The target is a molybdenum cofactor oxidoreductase dimerisation domain-containing protein from Nocardioides, and the sequence shown may be just one domain of it.

Target sequence: MMTDAGLPQPSGCQPLDPRVAIDTAVEAREGRMCVLRGTACVHDATVAIVEVSTDGGESWHEATLTGPNEPAGPVEWEHPWVPEAPGVHTLLARATDSRGRRHDVGRDRLRVSRA

The binder is an antibody Fv, starting from: VH: DVQLQESGPSLVKPSQTLSLTCSVTGDSITNNDWSWIRKFPGNRLEYMGYVDKSGGTEYNPSLKSRISITRDTSKNQYYLDLNSVTTEDTATYYCANGELKYWGQGTLVTVSA VL: DIVLTQSPATLSVTPGNSVSLSCRASQSIDYGLHWYQQKSHESPRLLIKFADIRESGIPSRFSGSGSGTDFTLSINSVETEDFGMYFCQQTSDDIYTFGGGTKLEIK

Co-folded model of the target and the binder:
């Protein structure tokens, strides 16, 4: 899909630096809902899907896109999650854009407190 | 619950313009891109083109001199006009959203003298 | 133009057995491939989006795999309601193209 000429100048990511980022400034406790949030930015397409894994990539879940979705701008996402164990969890997020390209995983760690 | 419904003539004579309407319910047409697709006898599907959220259009190059897709946001409808039809334009015509997730039921248009 | 070649053209199967349908793209399209089912007198129904993501409401016996140029739709334990046409569609270009289809029929 092509956008109309004359769209406002996008801000955000560089063409060689598409980003999926996870916000780990969040408190997580075993057995309590935690809302994971982050951004995805794709230069020349919109974001079609963001998927999140809380188990190091063994399983993936579709996140909710929660803000403006424009090429080269940050696209916000969120994913509610109830951690089942304490300790350090590997969090992954990946984006598939409107042209079908899958962008490399944002990766971070989150400590889950004991209930 | 987005629903789409095609309407228009089922028979068109060669050299005339084929004109179809897609009526959309369950969402505003300004919230999505909207497409026309056709299926020829023999099960070949062809993507014809789309109108985007801002009213811009893109067309299949094979049709670009003959096709027009327009919309009327007050009626929540969008339209296909295909000029100078021949018998090779006989097909079932579908409207669909931009992601091709929601489809109309399709309408068979026969081009015959 | 991105050409999608589906094989086989027709696949006969006894209900309960599993099948795989192939779609090959003439150039890399990454994960930009959707799979549709179309039964007689119905509109296409989206099954799998972006190669391997099952659309909501689609039974888990349907799954997609592949990337780049080779893509597979798998149906585990085919049910009688699964017979019909299956099409792949690419989303890599502004103007989409479809494969020629695979007919899944009862053996």
């Amino acid at each position: 899909m092509m956008t109309d000429a004359g769209l406002p100048q996008p801000s955000g990511c560089q063409p060689l630096d598409p980003r999926v980022a996870i916000d780990t400034a969040v408190e997580a406790r075993e057995g309590r809902m935690c809302v994971l949030r982050g951004t995805a930015c794709v230069h020349d397409a919109t974001v079609a899907i963001v998927e999140v894994s809380t188990d190091g990539g063994e399983s993936w879940h579709e996140a909710t896109l929660t803000g403006p979705n424009e090429p080269a701008g940050p696209v916000e996402w969120e994913h509610p999650w109830v951690p089942e164990a304490p300790g350090v969890h590997t969090l992954l997020a990946r984006a598939t854009d409107s042209r079908g390209r899958r962008h490399d995983v944002g990766r971070d760690r989150l400590r889950v407190s004991r209930a | 619950d987005v629903q789409l419904q095609e309407s228009g003539p089922s028979l068109v004579k060669p050299s005339q313009t084929l004109s179809l309407t897609c009526s959309v319910t369950g969402d505003s047409i300004t919230n999505n891109d909207w497409s026309w697709i056709r299926k020829f006898p023999g099960n070949r599907l062809e993507y014809m083109g789309y109108v985007d959220k801002s009213g811009g259009t893109e067309y299949n190059p094979s049709l670009k001199s003959r096709i027009s897709i327009t919309r009327d946001t007050s009626k929540n409808q969008y339209y296909l006009d295909l000029n100078s039809v021949t018998t090779e334009d006989t097909a079932t015509y579908y409207c669909a959203n931009g992601e091709l997730k929601y489809w109309g039921q399709g309408t068979l248009v026969t081009v015959s003298a | 133009d991105i050409v999608l070649t589906q094989s086989p053209a027709t696949l006969s199967v006894t209900p309960g057995n599993s099948v795989s349908l192939s779609c090959r793209a003439s150039q890399s399209i990454d994960y930009g491939l959707h799979w549709y089912q179309q039964k007689s007198h119905e509109s296409p129904r989206l099954l799998i989006k972006f190669a391997d993501i099952r659309e909501s409401g689609i039974p888990s016996r349907f799954s997609g795999s592949g990337s780049g140029t080779d893509f597979t739709l798998s149906i585990n334990s085919v049910e009688t309601e699964d017979f019909g046409m299956y099409f792949c569609q690419q989303t890599s270009d502004d103007i989409y193209t479809f494969g020629g289809g695979t007919k899944l029929e009862i053996k």

Binder residues carry the prefix H: (heavy chain) or L: (light chain), and target residues have none. Numbering runs sequentially along each chain rather than following an antibody scheme. All structures and effects on binding are computational judgments from a model, not measurements.

The site combines strand residues, including Ala48, Ile49, Glu51 and Thr96, with a charged loop running from Ser98 to Arg102. At the start, L:Phe50 lies across the strands, L:Asp30 and L:Tyr31 meet the loop, and salt bridges join L:Lys49 to Glu62, L:Asp52 to Arg102 and L:Asp94 to Arg99. Each replacement is made on the working design, the best so far, and compared with it.

Q: What happens when we change L:isoleucine 53 to tyrosine, in CDR-L2?

A: Predicted affinity is lower, and the working design stands. Isoleucine rests against Ile49 and Glu51. Tyrosine keeps Ile49 but trades Glu51 for Glu62, which suggests that the long, flat ring fits this spot less well than a compact branched side chain.

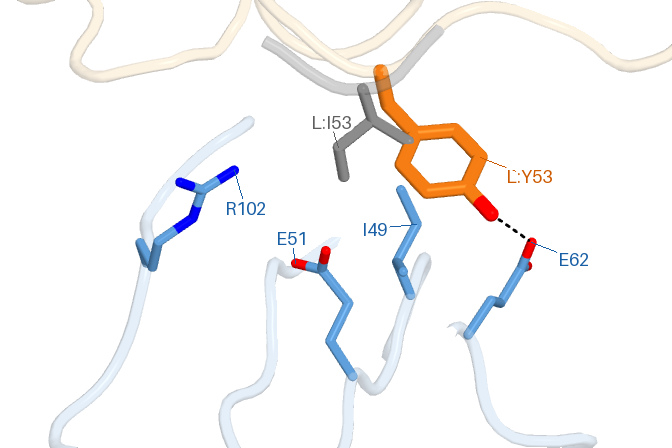
L:isoleucine 53 to tyrosine near Ile49, Glu51, Glu62 and Arg102, with the old side chain gray, the new one orange and target residues blue. The close-ups each come from a single predicted structure, whose polar contacts are dashed; a bond that most other predictions lack is treated as absent in the text.

Q: What about L:threonine 91 to leucine, in CDR-L3?

A: Predicted affinity is about the same, so threonine stays. Both side chains only graze Ser98 and Arg99. The extra nonpolar bulk apparently finds nothing more to grip on this polar loop.

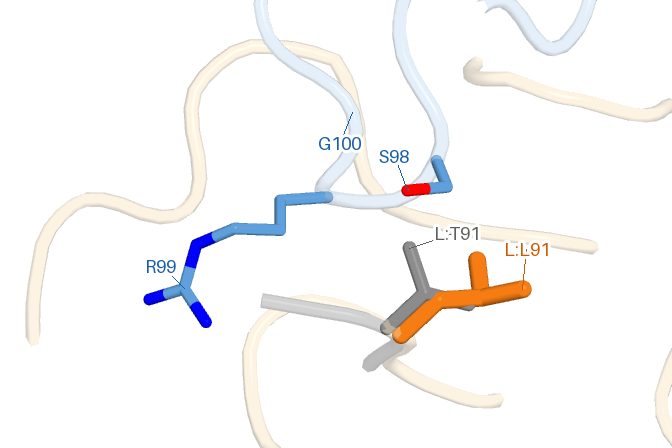
L:threonine 91 to leucine, beside Ser98, Arg99 and Gly100.

Q: How does the design respond to L:phenylalanine 50 to glycine, in CDR-L2?

A: Predicted affinity is far lower, and phenylalanine is retained. Its ring covers Ala48, Ile49, Thr96 and Gly100. With glycine the model cannot place the binder reliably, so the new contacts are unknown. A likely reason for the drop is that nothing remains to fill this largely nonpolar patch.

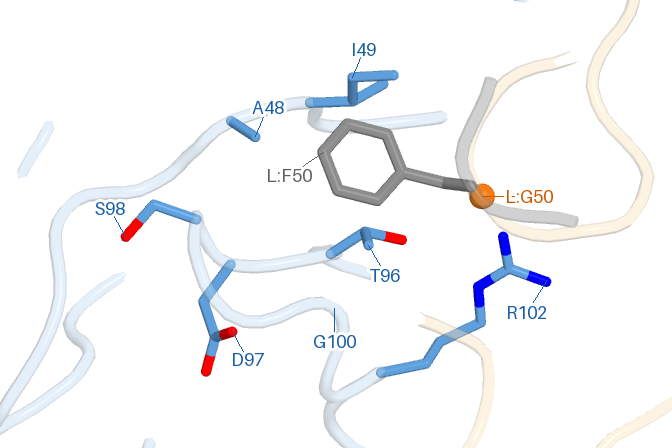
L:phenylalanine 50 to glycine, laid onto the earlier pose, with Ala48, Ile49, Thr96 and the nearby loop.

Q: Suppose we change H:tyrosine 50 to tryptophan, in CDR-H2?

A: The design shows no real change in predicted affinity and is set aside. Neither ring makes lasting contact with the target, so the larger one has no evident partner.

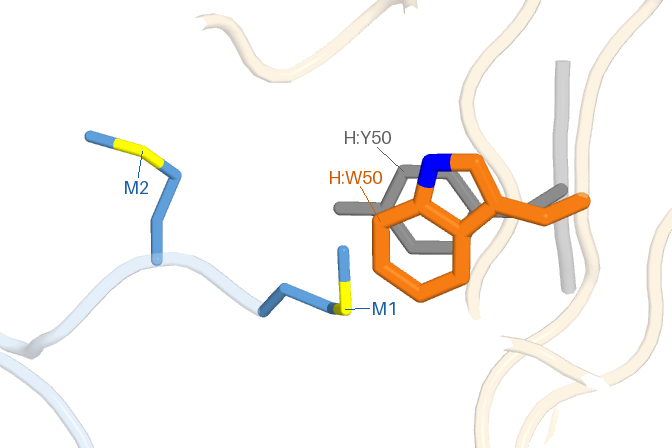
H:tyrosine 50 to tryptophan, with the target's Met1 and Met2.

Q: What follows from L:phenylalanine 50 to methionine?

A: Predicted affinity holds level, and phenylalanine stays. Methionine still covers Ile49, Thr96 and Gly100, exchanges Ala48 for Ser98, and hydrogen-bonds to Arg102 through its own backbone. Taken with glycine, this suggests that the position needs a sizeable hydrophobic side chain, though not necessarily an aromatic one.

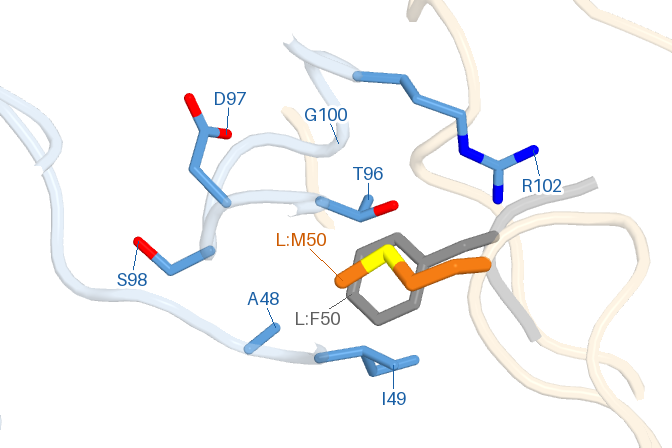
L:phenylalanine 50 to methionine, among Ala48, Ile49, Thr96, Ser98, Gly100 and Arg102.

Q: Where does H:aspartate 33 to glutamate, in CDR-H1, take us?

A: To a lower predicted affinity, so aspartate remains. The replacement keeps the charge and adds a methylene group. Neither residue steadily touches the target, and the contacts do not explain the loss.

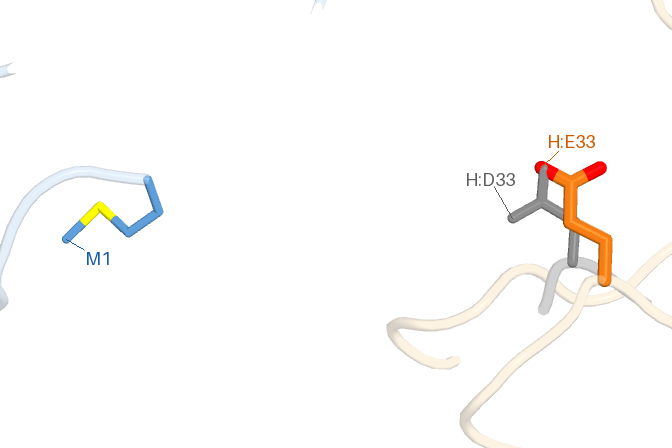
H:aspartate 33 to glutamate, with the target's Met1.

Q: And L:tyrosine 31 to isoleucine, in CDR-L1?

A: Predicted affinity is roughly unchanged, and the working design keeps tyrosine. Tyrosine leans on Arg102, and its backbone hydrogen-bonds to that of Gly100. With isoleucine the binder adopts a different pose, in which this residue merely brushes Arg94 and Val105. We are comparing different arrangements, so the tie does not show that the side chains are interchangeable.

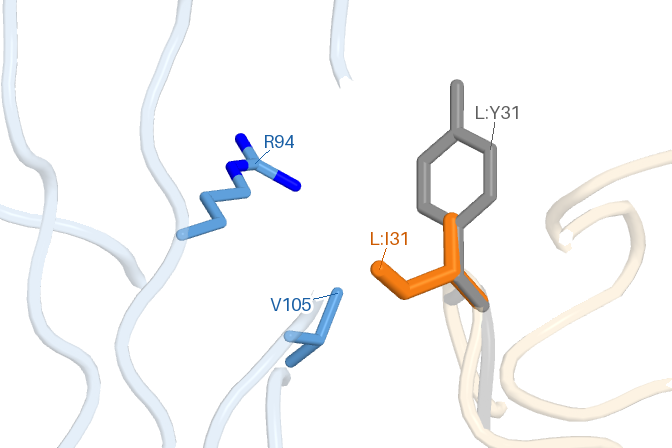
L:tyrosine 31 to isoleucine near Arg94 and Val105, with the old binder laid onto the new pose.

Q: What does H:glycine 98 to serine do, in CDR-H3?

A: It leaves predicted affinity about where it was and is not carried forward. Serine adds a small polar side chain, but like glycine it forms no persistent contact with the target.

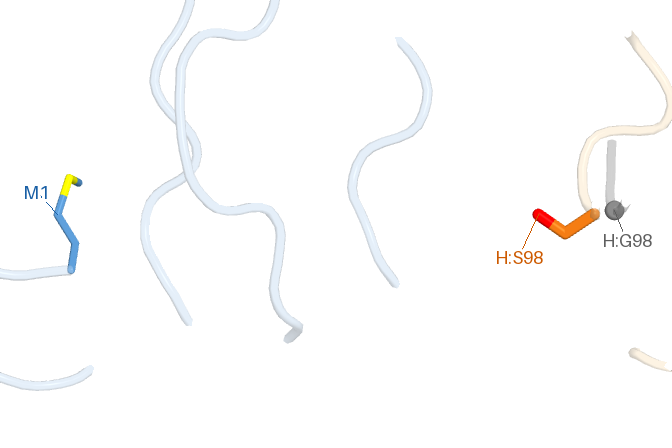
H:glycine 98 to serine, with the target's Met1.

Q: What happens with L:aspartate 52 to tyrosine, in CDR-L2?

A: Predicted affinity is higher, and this becomes the working design. Aspartate forms a salt bridge with Arg102. Tyrosine instead lies against Glu51 and hydrogen-bonds to Glu51, Arg94 and Arg102. Its hydroxyl can both donate and accept, which plausibly suits a cluster of mixed charges.

The neighbors adjust too. L:Asp30 gains a hydrogen bond to the Arg102 backbone and L:Phe50 reaches Ser98, while L:Lys49 loses its salt bridge with Glu62 and L:Ile53 leaves Glu51.

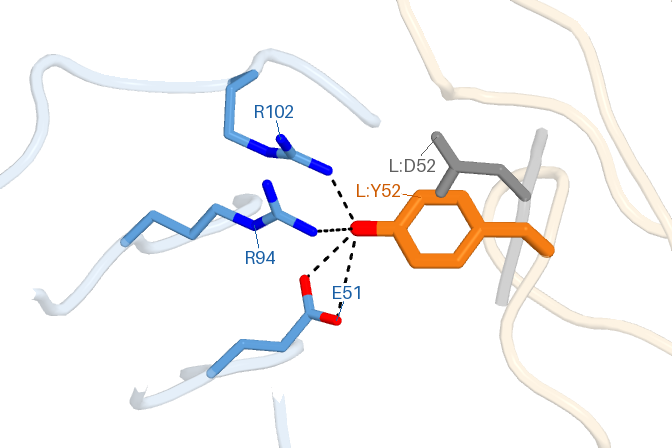
L:aspartate 52 to tyrosine, facing Glu51, Arg94 and Arg102.

Q: What if we then change L:tyrosine 52 to leucine?

A: The design has lower predicted affinity, so tyrosine stays. Leucine's side chain cannot hydrogen-bond, and it only skims Arg102. The L:Asp30 bond to the Arg102 backbone and the L:Phe50 contact with Ser98 also disappear. The L:Lys49 salt bridge returns and L:Thr91 bonds to the Ser98 backbone, but these apparently do not compensate.

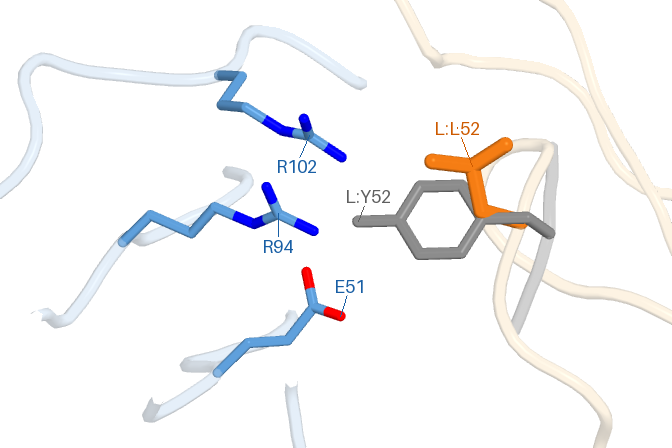
L:tyrosine 52 to leucine, with Glu51, Arg94 and Arg102.

Q: How about H:glutamate 99 to proline, in CDR-H3?

A: Predicted affinity comes out higher, and proline joins the working design. Neither residue holds a contact with the target, and the only gain is that L:Asp30 now rests against Gly100. Proline removes a charge and restricts the backbone, so the effect may be indirect, but the contacts leave the cause open.

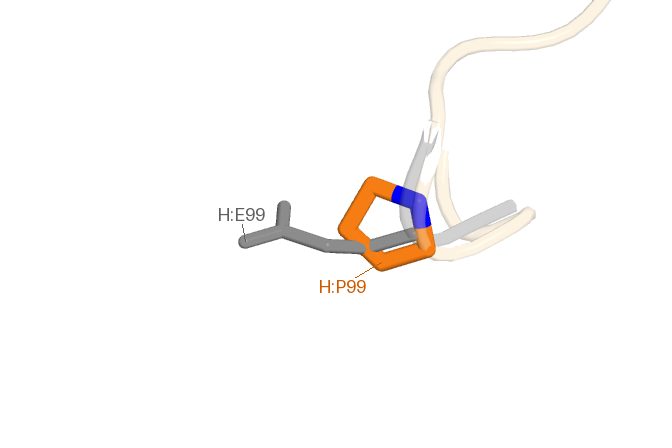
H:glutamate 99 to proline, with no target residue close enough to be drawn.

Q: What comes of L:aspartate 30 to glutamate, in CDR-L1?

A: Predicted affinity is essentially the same, and aspartate is kept. Glutamate gives up the contact with Gly100 but still lies against Arg101 and hydrogen-bonds to the Arg102 backbone. Either acid seems able to serve beside these arginines.

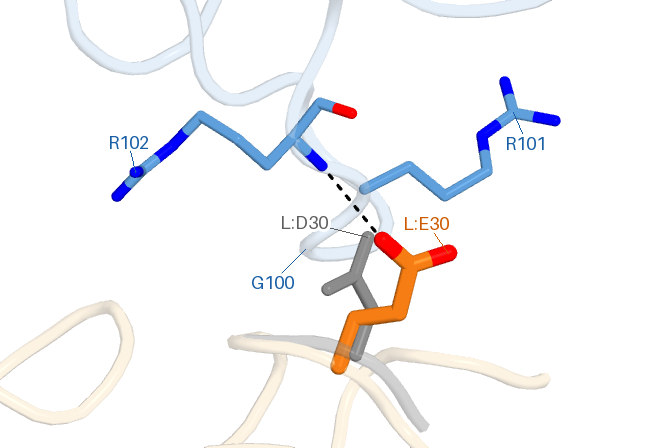
L:aspartate 30 to glutamate, alongside Gly100, Arg101 and Arg102.

Q: How does L:tyrosine 52 to phenylalanine fare?

A: Predicted affinity is far lower, and tyrosine remains. This replacement removes only the hydroxyl. The ring still touches Glu51 and Arg102, but the hydrogen bonds to Glu51, Arg94 and Arg102 are gone, and L:Asp30 loses its hold on Gly100 and the Arg102 backbone. Alongside aspartate and leucine, this suggests that the cluster favors a polar group held out at tyrosine's reach, and that bulk alone is no substitute.

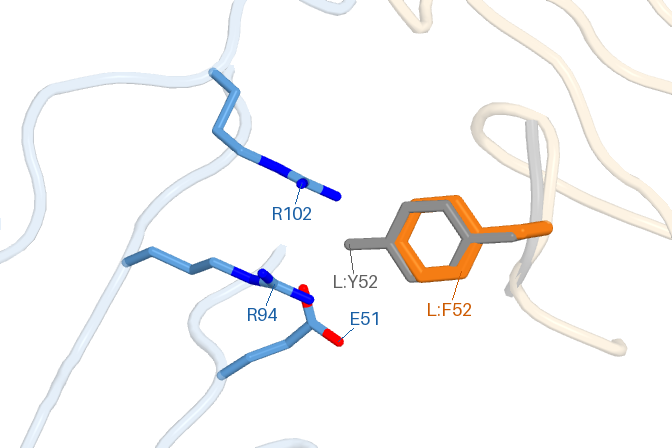
L:tyrosine 52 to phenylalanine, next to Glu51, Arg94 and Arg102.

Q: What do we get from L:serine 92 to tyrosine, in CDR-L3?

A: We get higher predicted affinity and a new working design. Serine hydrogen-bonds to Arg99 through its own backbone. Tyrosine keeps that bond, adds a backbone-to-backbone bond with Arg99, and lays its side chain against Arg101. L:Thr91 also settles against Arg99 and bonds to its backbone, while the L:Asp94 salt bridge with Arg99 is lost. Aromatic rings pack well along arginine, and this one may help seat CDR-L3 on the target loop.

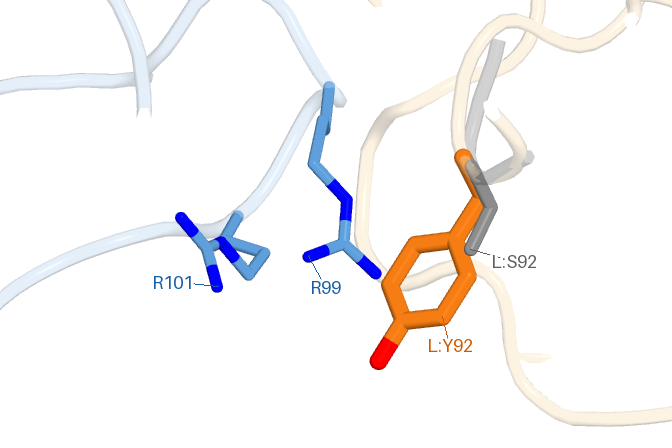
L:serine 92 to tyrosine, by Arg99 and Arg101.

Q: And if we change L:tyrosine 92 to asparagine?

A: Predicted affinity is lower, so tyrosine is retained. Asparagine resembles serine here: its backbone still bonds to Arg99, but the backbone-to-backbone bond and the Arg101 contact are missing. The L:Asp94 salt bridge returns without making up the difference. Both small polar residues thus point to the value of a broad side chain against Arg101.

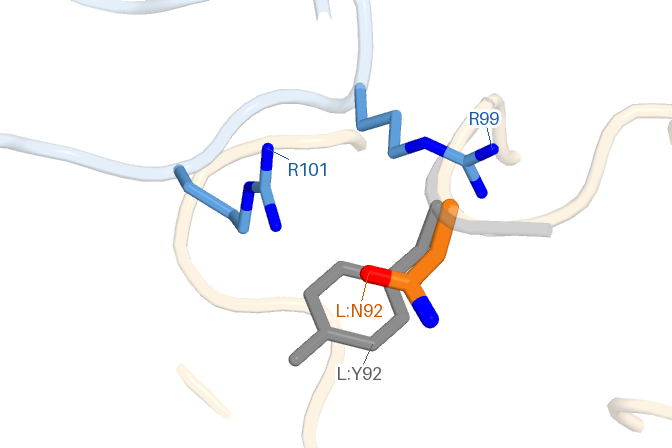
L:tyrosine 92 to asparagine, with Arg99 and Arg101.

The best design overall carries L:aspartate 52 to tyrosine, H:glutamate 99 to proline and L:serine 92 to tyrosine. Its predicted affinity is far higher than that of the start, and its interface is modelled with confidence.

Final sequence: VH: DVQLQESGPSLVKPSQTLSLTCSVTGDSITNNDWSWIRKFPGNRLEYMGYVDKSGGTEYNPSLKSRISITRDTSKNQYYLDLNSVTTEDTATYYCANGPLKYWGQGTLVTVSA VL: DIVLTQSPATLSVTPGNSVSLSCRASQSIDYGLHWYQQKSHESPRLLIKFAYIRESGIPSRFSGSGSGTDFTLSINSVETEDFGMYFCQQTYDDIYTFGGGTKLEIK

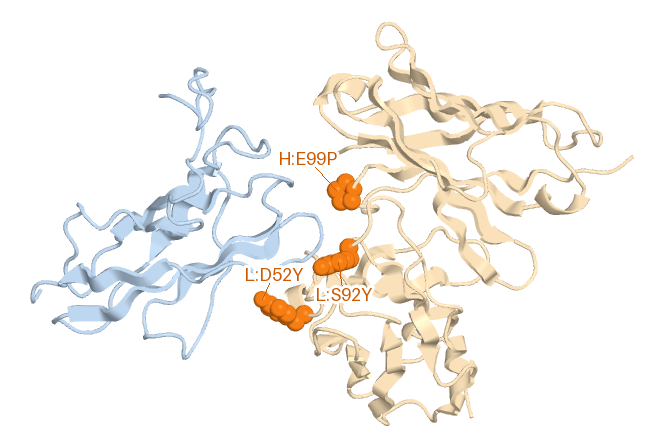
The whole final complex, with the target pale blue, the binder pale orange and side chains that differ from the start as orange spheres.

What does this target want from a binder? The predictions favor an interface carried mainly by the light chain, with a sizeable hydrophobic residue, phenylalanine or methionine, at L:50 over Ile49, Thr96 and Gly100. They favor tyrosine at L:52, hydrogen-bonding to Glu51, Arg94 and Arg102, and tyrosine at L:92, lying against Arg101. Along the target loop, either acid serves at L:30, while L:Tyr31 and L:Thr91 bond to the backbone. The heavy chain contributes a salt bridge from H:Lys53 to Glu70, which no replacement tests, and proline is favored at H:99 for reasons the contacts do not reveal.

The predictions disfavor glycine at L:50, purely nonpolar side chains at L:52, small polar ones at L:92, tyrosine at L:53 and glutamate at H:33. They also suggest that the starting salt bridges can be given up when closer packing and well-placed hydrogen bonds take their place.